The target is a YunC family protein from Desulfonatronospira sp.

Target sequence: MEECGQVIIDGKTYRYVDFPTPRTKLLVIRGGKGILGCGYFNMSVAEKIDEALAIVRGVQSVEDMLEAEVRKVSPAARELGVTPGMTGRQAMQLMA

Starting nanobody, numbered sequentially rather than by an antibody scheme: QVQLVESGGGLVQAGGSLRLSCAVSGRTDSLSYNGWFRQAPGKEREFVAGINWKSGVLYVADSAKGRFTISRDNAKNSVYLQMDSLKPEDTALYYCAARLKSSTSTSHGESGFDYWGQGTQVTVSS

Backbone model:
């Protein structure tokens, strides 16, 4: 699928998905310890399975995700130091 | 107007390395993204690697994972594709592509790019 592959951010390699929907995109960047997800991701699910998840909104690309403000943070991601208000790039560094 | 000229293709043995160059000229300040594509005989043109000019974020297709590296030299307006651990399957015509800042596309398909070079041939012998 052309809409996924490897992305290198600040010298580290991550897998990403950039899947278009009829109205927007499903976007996620997978770190070694957690994931940075778009608004489609469900925080309640992440909490139940103890997934480190940080959510950004209003994004149309990986670059948008890295510049956007983290809006929600699962407990597991918070233990890694991820907090609302930081950038997606900062969150990815903590979840690398 | 933007022009892209590829160079550095050639014949190389499997396991070898090759570095492709793409000289970008014209209104280069109008671009946001460069990519490398390839087309093997009888196949569709496929994305290989890309680089976002502003963010420095790099993308690599699964087929090139761990083997190919894209880079850009802003001073020279050049984009490079370093190809290591080459395989016969990498034999293809390699194209440099560019996307305008005004483009709304974020696709890595052919339709996501506005300018194309003429291609440089890479042949990997076993």
């Amino acid at each position: 699928m052309e809409e996924c592959g490897q992305v290198i951010i600040d010298g580290k390699t991550y897998r990403y998905v950039d899947f278009p929907t009829p109205r927007t995109k499903l976007l996620v960047i997978r770190g070694g310890k957690g994931i940075l997800g778009c608004g489609y991701f469900n925080m309640s699910v992440a909490e139940k399975i103890d997934e480190a998840l940080a959510i950004v909104r209003g994004v149309q690309s990986v670059e948008d995700m890295l510049e956007a403000e983290v809006r929600k943070v699962s407990p597991a991601a918070r233990e890694l130091g991820v907090t609302p208000g930081m950038t997606g790039r900062q969150a990815m560094q903590l979840m690398a | 107007q933007v022009q892209l000229v590829e160079s550095g293709g050639g014949l190389v043995q499997a396991g070898g390395s090759l570095r492709l160059s793409c000289a970008v000229s014209g209104r280069t300040d109008s671009l946001s993204y460069n990519g490398w594509f390839r087309q093997a005989p009888g196949k569709e043109r496929e994305f290989v690697a890309g680089i976002n000019w502003k963010s420095g974020v790099l993308y690599v297709a699964d087929s090139a994972k761990g083997r190919f590296t894209i880079s850009r030299d802003n001073a020279k307006n050049s984009v490079y594709l370093q190809m290591d651990s080459l395989k016969p399957e990498d034999t293809a015509l390699y194209y440099c592509a560019a996307r305008l800042k005004s483009s709304t596309s974020t696709s890595h398909g052919e339709s996501g790019f506005d300018y194309w070079g003429q291609g440089t041939q890479v042949t990997v012998s076993s």

All structures and binding effects described here are computed predictions, not laboratory measurements.

## Round 1: Position 57

Honestly, the Val57 to Ile mutant looks like an improvement in predicted binding. In the binder's CDR2 loop, valine only grazes a largely hydrophobic target patch that includes Val7, Ile9 and Leu66. Isoleucine settles against Leu66, probably because its extra carbon closes a gap. This variant becomes the incumbent, the best design so far.

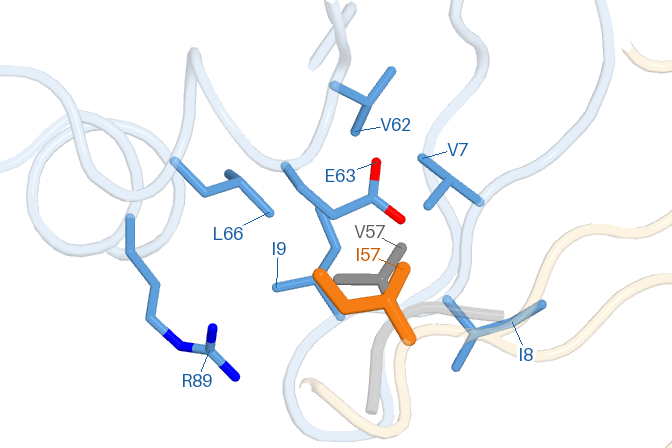
Val57 to Ile, with the old side chain gray, the new one orange, and target residues including Val7, Ile9 and Leu66 blue. Here and below, any dashes link polar atoms that lie close in one sampled model; the text goes by what most predictions agree on, which may be fewer bonds.

## Round 2: Positions 55, 58 and 108

When introduced together, Ser55 to Ile, Leu58 to Lys and His108 to Leu severely impair predicted binding. In the incumbent's CDR2, Ser55 skims target Glu63 and Leu58 pairs its backbone with target Ile8. In CDR3, His108 touches target Glu2 and hydrogen-bonds to target Tyr16. Leucine cannot make that bond, but the variant has no reliable placement, so the cause is unclear. The incumbent stays.

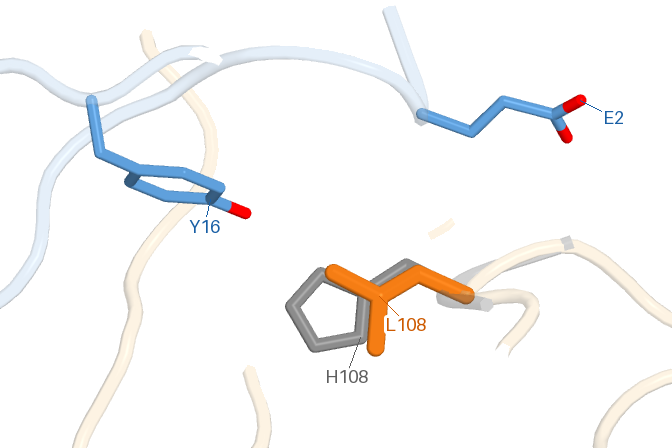
His108 to Leu, overlaid on the earlier pose beside target Glu2 and Tyr16.

## Round 3: Positions 33, 55 and 58

With Tyr33 to Gln, Ser55 to Ile and Leu58 to Lys, predicted affinity comes out ahead of the incumbent's. Gln33 in CDR1 brushes target Glu63, where tyrosine had no steady contact. Ile55 lies against Glu63, Leu66 and Glu67 on a target helix that serine hardly reached. Lys58 keeps both the backbone bond and the packing with target Ile8.

Elsewhere, binder Lys54 gains a salt bridge to target Glu67, binder Ile57 meets target Val7, and binder Thr106 hydrogen-bonds to target Asp18. Fuller coverage of the helix may explain the gain, though no change is isolated. All three are carried forward.

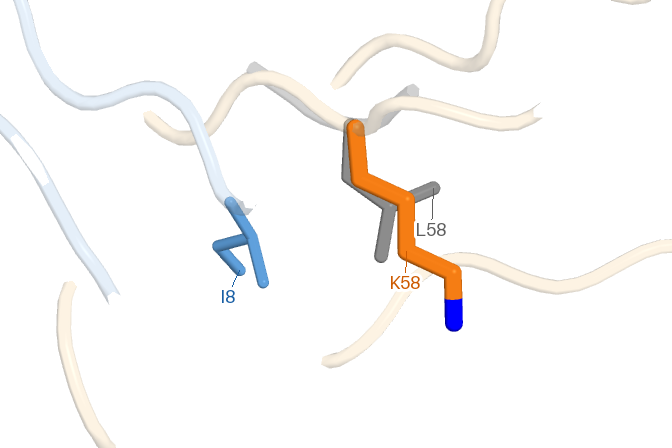
Leu58 to Lys beside target Ile8.

## Round 4: Positions 57, 106 and 108

With the incumbent as baseline, Ile57 to Trp, Thr106 to Ser and His108 to Leu sharply lower predicted affinity. No dependable complex emerges, and the set is dropped. Tryptophan may be too large for isoleucine's place among target Val7, Glu63 and Leu66. Serine keeps the hydroxyl with which threonine bonds to target Asp18 and Lys25 but lacks its methyl group, while leucine forfeits the bond to target Tyr16.

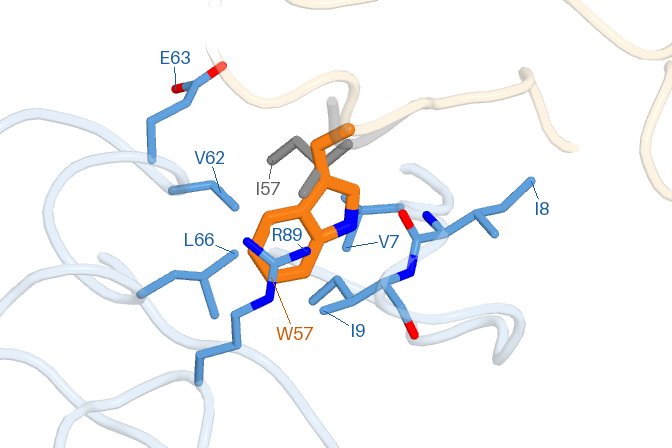
Ile57 to Trp, overlaid on the earlier pose near target Val7, Glu63 and Leu66.

## Round 5: Positions 57, 59 and 106

When Ile57 to Val, Tyr59 to Trp and Thr106 to Asn are applied, binding is expected to weaken greatly. The variant cannot be placed with confidence and is discarded. Valine undoes round 1, and asparagine alters the hydrogen-bonding geometry at 106. Binder Tyr59 nestles among target Val7, Tyr16 and Val62 while bonding to target Glu63, a fit that the bulkier tryptophan may be unable to copy.

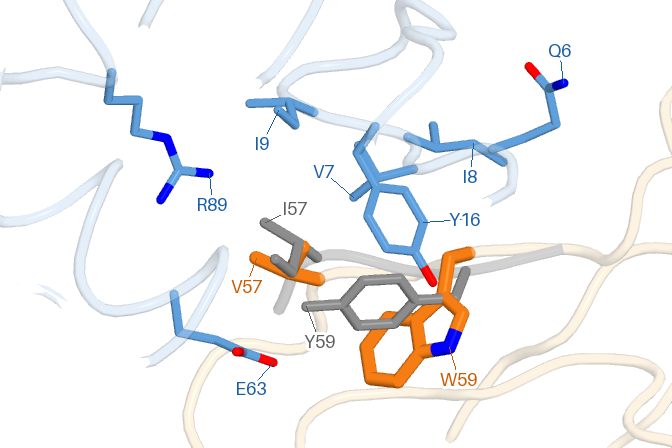
Tyr59 to Trp and Ile57 to Val, overlaid on the earlier pose near target Val7, Tyr16 and Glu63.

## Round 6: Positions 57, 58 and 106

The mutant combining Ile57 to Phe, Lys58 to Ile and Thr106 to Asp looks like a large step backward in predicted binding. Without a trustworthy complex, we can only infer why: phenylalanine may crowd target Val7 and Leu66, and aspartate brings negative charge toward target Asp18. Isoleucine could in principle keep the backbone bond to target Ile8. The incumbent stands.

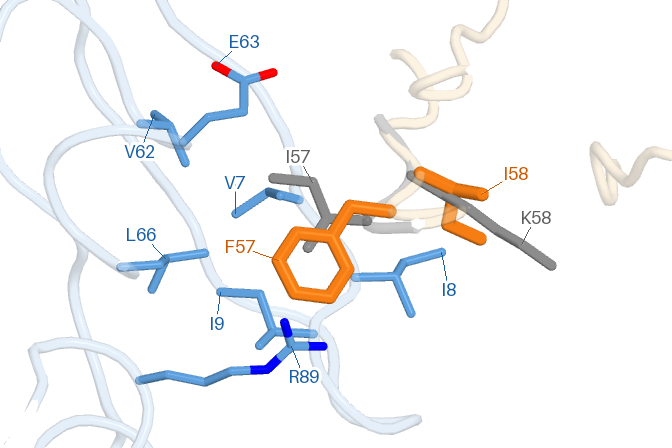
Ile57 to Phe and Lys58 to Ile, overlaid on the earlier pose near target Val7, Ile8 and Leu66.

## Round 7: Positions 104, 105 and 108

When introduced into CDR3, Thr104 to Lys, Ser105 to Asn and His108 to Leu improve predicted binding, and all are kept. Positions 104 and 105 make no steady target contact before or after. Leu108 trades histidine's hydrogen bond for packing against target Tyr16 and Glu2. Binder Thr106 gains a bond to the backbone of target Gln60 and loses the one to target Asp18, while binder Asp62 loses its bond to target Gln6.

A nonpolar side chain against an aromatic ring is a plausible benefit, though not an isolated one. Notice that Leu108 also appeared in rounds 2 and 4: a poor combination does not condemn each of its members.

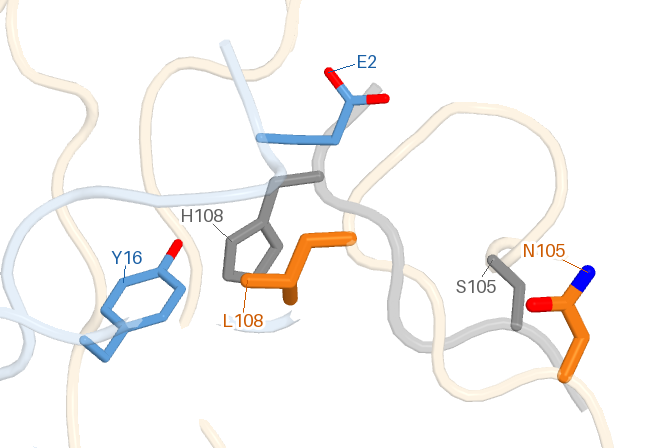
His108 to Leu and Ser105 to Asn, with target Glu2 and Tyr16.

## Round 8: Positions 55, 106 and 109

With Ile55 to Thr, Thr106 to Lys and Gly109 to His, modelled affinity comes out behind, and the incumbent holds. Lys106 leaves target Lys25, Gln60 and Ser61 for salt bridges with target Asp64 and Glu67, while binder Lys54 loses its own bridge to Glu67. Thr55 gives up the helix packing and a backbone hydrogen bond to target Arg89, and His109 finds no steady partner. The new charge pairs, including binder Arg99 with target Glu63, apparently do not repay these losses.

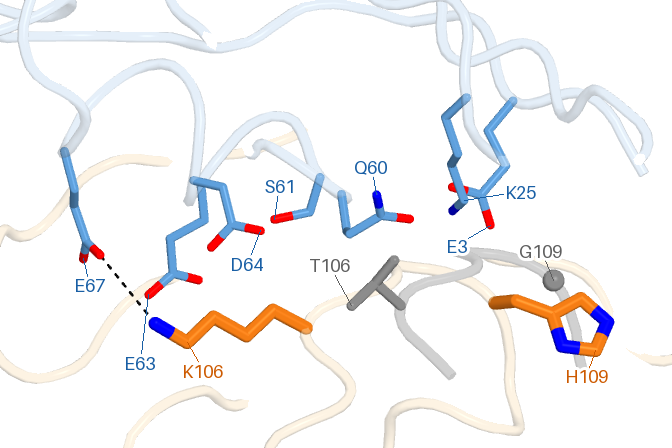
Thr106 to Lys and Gly109 to His, with target Lys25, Ser61, Asp64 and Glu67.

## Round 9: Position 107

Relative to the incumbent, Ser107 to Tyr lowers predicted affinity and is not kept. Serine in CDR3 only grazes target Lys25, whereas tyrosine rests on target Met1, Pro20 and Lys25. Binder Asp62 also regains its bond to target Gln6. These added contacts do not explain the decline.

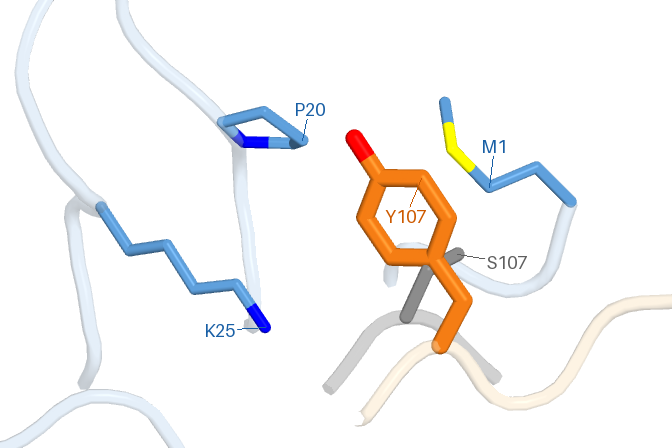
Ser107 to Tyr beside target Met1, Pro20 and Lys25.

## Round 10: Position 99

When Arg99 to Tyr is applied, binding is predicted to weaken drastically. No credible complex results, even though this CDR3 arginine has no steady target contact in the incumbent. Contacts thus offer no explanation; perhaps arginine supports the loop's shape or complements the acidic target helix from a distance. Arg99 stays.

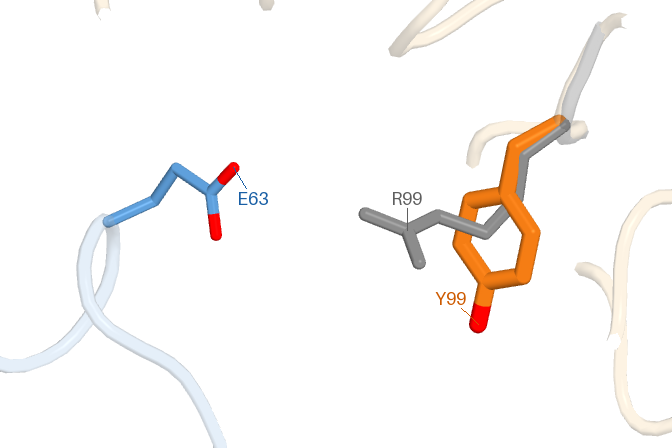
Arg99 to Tyr, overlaid on the earlier pose with target Glu63.

## Round 11: Position 107 again

Honestly, the Ser107 to Lys mutant looks like a step backward in computed affinity. Lysine reaches target Met1, but binder Leu108 loses its packing against target Tyr16. Since tyrosine also fared worse, this position may prefer a small residue, and serine remains.

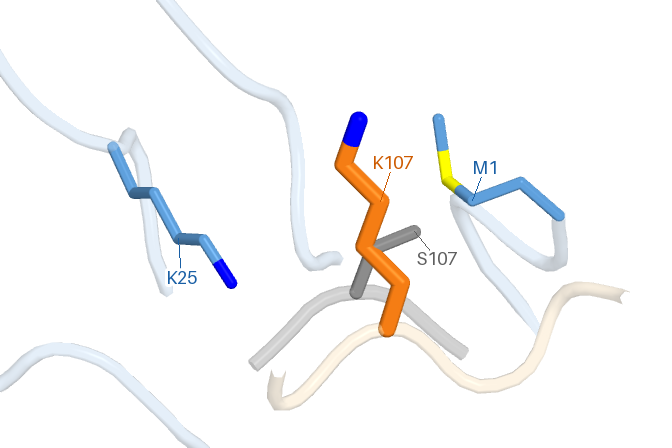
Ser107 to Lys near target Met1 and Lys25.

## Round 12: Positions 55, 58 and 109

Introduced into this binder, Ile55 to Thr, Lys58 to Glu and Gly109 to Arg greatly impair predicted binding and are rejected. Thr55 again lets go of the helix, while Glu58 preserves the contacts with target Ile8. Where glycine merely brushed target Glu2, Arg109 forms a salt bridge with target Asp18 but sits near the positive target Lys25, which may repel it. Binder Phe47, Lys54 and Ile57 also lose their respective contacts with target Glu2, Glu67 and Val7, suggesting a wider disturbance.

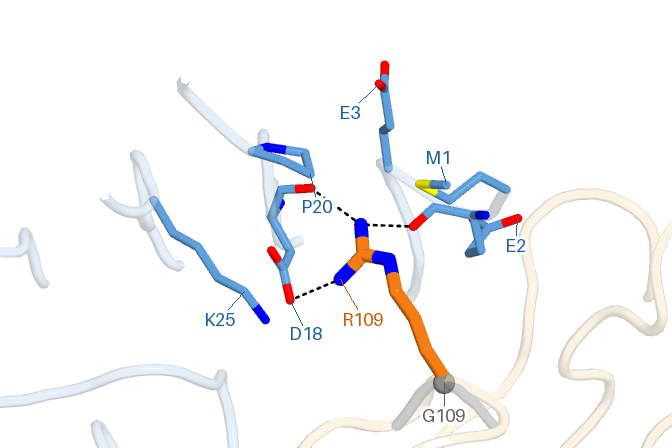
Gly109 to Arg near target Asp18 and Lys25, with the old binder overlaid on the new pose.

## Round 13: Positions 58, 99 and 108

For Lys58 to Arg, Arg99 to Lys and Leu108 to Phe, predicted affinity comes out behind the incumbent's. Arg58 holds target Ile8 as before, Lys99 has no steady partner, and Phe108 keeps target Tyr16 but releases target Glu2. Binder Gln33 gains a bond to target Glu63, and the framework adds contacts with target Gln6. However, binder Asn52 and Lys54 lose their hold on target Glu63 and Glu67, which may matter more. None of the changes is retained.

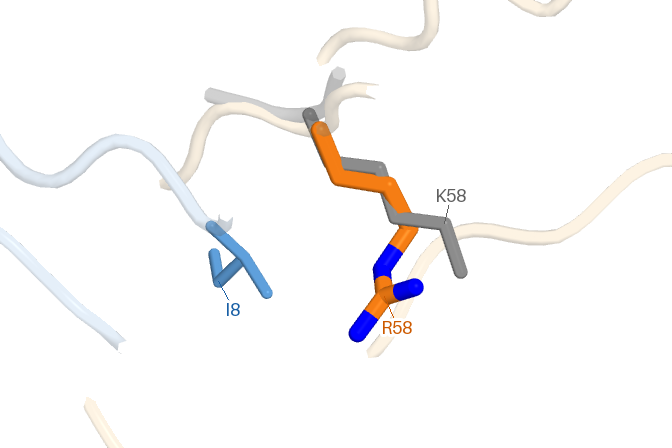
Lys58 to Arg beside target Ile8.

## Round 14: Positions 52, 54 and 99

Against the same baseline, Asn52 to Asp, Lys54 to Glu and Arg99 to Phe steeply lower modelled affinity. The binder's placement becomes uncertain, and the set is dropped. Repulsion is a reasonable suspect, since the new acids replace residues that contact target Glu63 and Glu67. Yet round 10 shows that an aromatic residue at 99 can be very costly by itself.

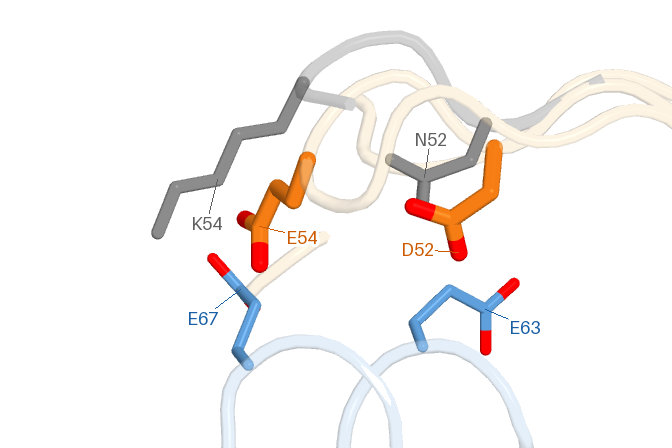
Asn52 to Asp and Lys54 to Glu, overlaid on the earlier pose beside target Glu63 and Glu67.

## Round 15: Positions 57, 108 and 109

When Ile57 to Val, Leu108 to Ile and Gly109 to Asn are applied, binding is expected to weaken severely. There is no reliable complex to inspect. Valine probably underfills the space among target Val7, Ile9, Glu63 and Leu66. Isoleucine's different branching may suit target Glu2 and Tyr16 less well, and replacing glycine may restrict CDR3. The incumbent is unchanged.

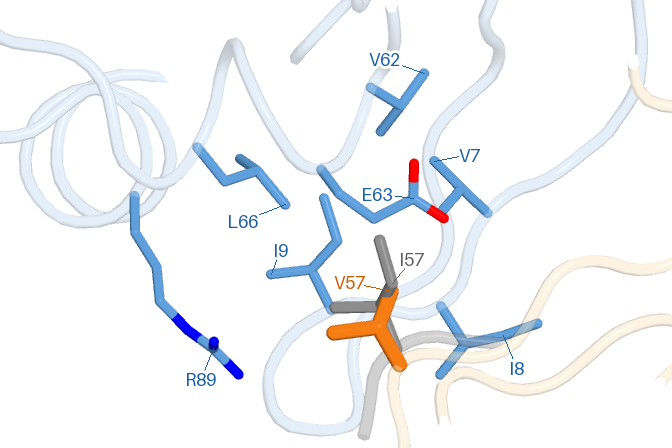
Ile57 to Val, overlaid on the earlier pose near target Val7, Ile9 and Leu66.

## Round 16: Positions 54, 58 and 59

The mutant with Lys54 to Asn, Lys58 to Ser and Tyr59 to Trp looks like a major setback for predicted binding. It finds no convincing bound position and is set aside. Asparagine cannot form the salt bridge to target Glu67, serine offers target Ile8 less surface, and tryptophan lacks the hydroxyl that tyrosine presents to target Glu63. Any of these could contribute.

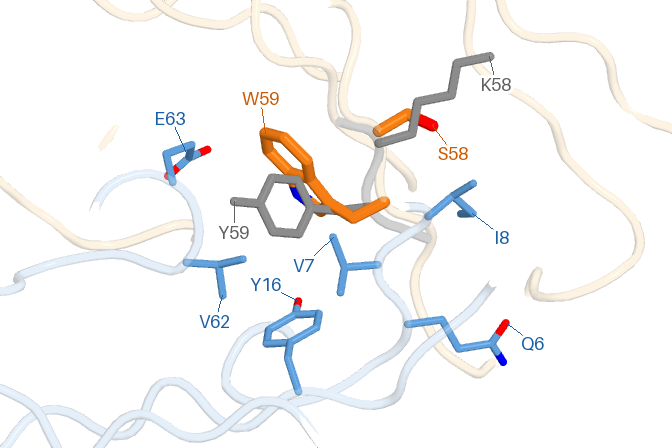
Tyr59 to Trp and Lys58 to Ser, overlaid on the earlier pose near target Ile8, Tyr16 and Glu63.

## The final design

The best design is the round 7 incumbent, predicted to bind far better than the start and with a confidently modelled interface. It carries Tyr33 to Gln, Ser55 to Ile, Val57 to Ile, Leu58 to Lys, Thr104 to Lys, Ser105 to Asn and His108 to Leu.

Final sequence: QVQLVESGGGLVQAGGSLRLSCAVSGRTDSLSQNGWFRQAPGKEREFVAGINWKIGIKYVADSAKGRFTISRDNAKNSVYLQMDSLKPEDTALYYCAARLKSSKNTSLGESGFDYWGQGTQVTVSS

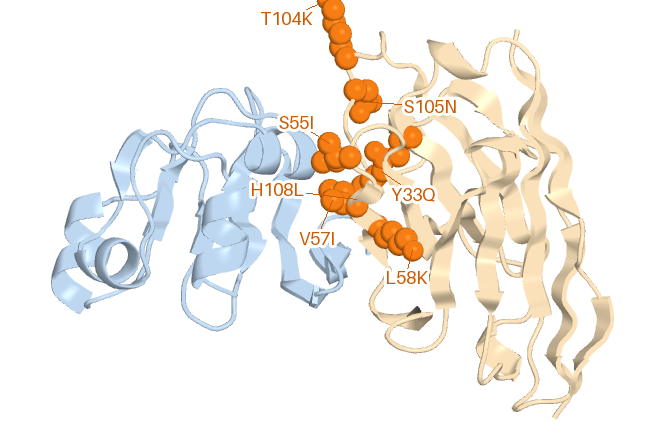
The final complex, with the target pale blue, the binder pale orange, and side chains that differ from the start as orange spheres.

## What this target wants

The predictions favor a binder whose backbone at 58 and 60 pairs with the target strand at Ile8 and Gln6, supported by binder Asp62 on target Arg15 and binder Lys65 on target Gln6. Between that strand and the helix, they favor a medium-sized aliphatic Ile57 and an aromatic, hydrogen-bonding Tyr59. Along target Glu63 and Glu67, the preferred binder presents neutral Asn52, positive Lys54 and nonpolar Ile55. In CDR3, it keeps Arg99, a compact hydrogen-bonding Thr106, small residues at 107 and 109, and nonpolar Leu108 against target Tyr16.

Single changes argue against valine at 57, tyrosine at 99, and tyrosine or lysine at 107. Combined changes warn, less decisively, against aromatics at 57, tryptophan at 59, threonine at 55, acids facing the helix, and replacing Thr106 or Gly109. Above all, the predictions discourage adding contacts at the expense of the established fit along the helix.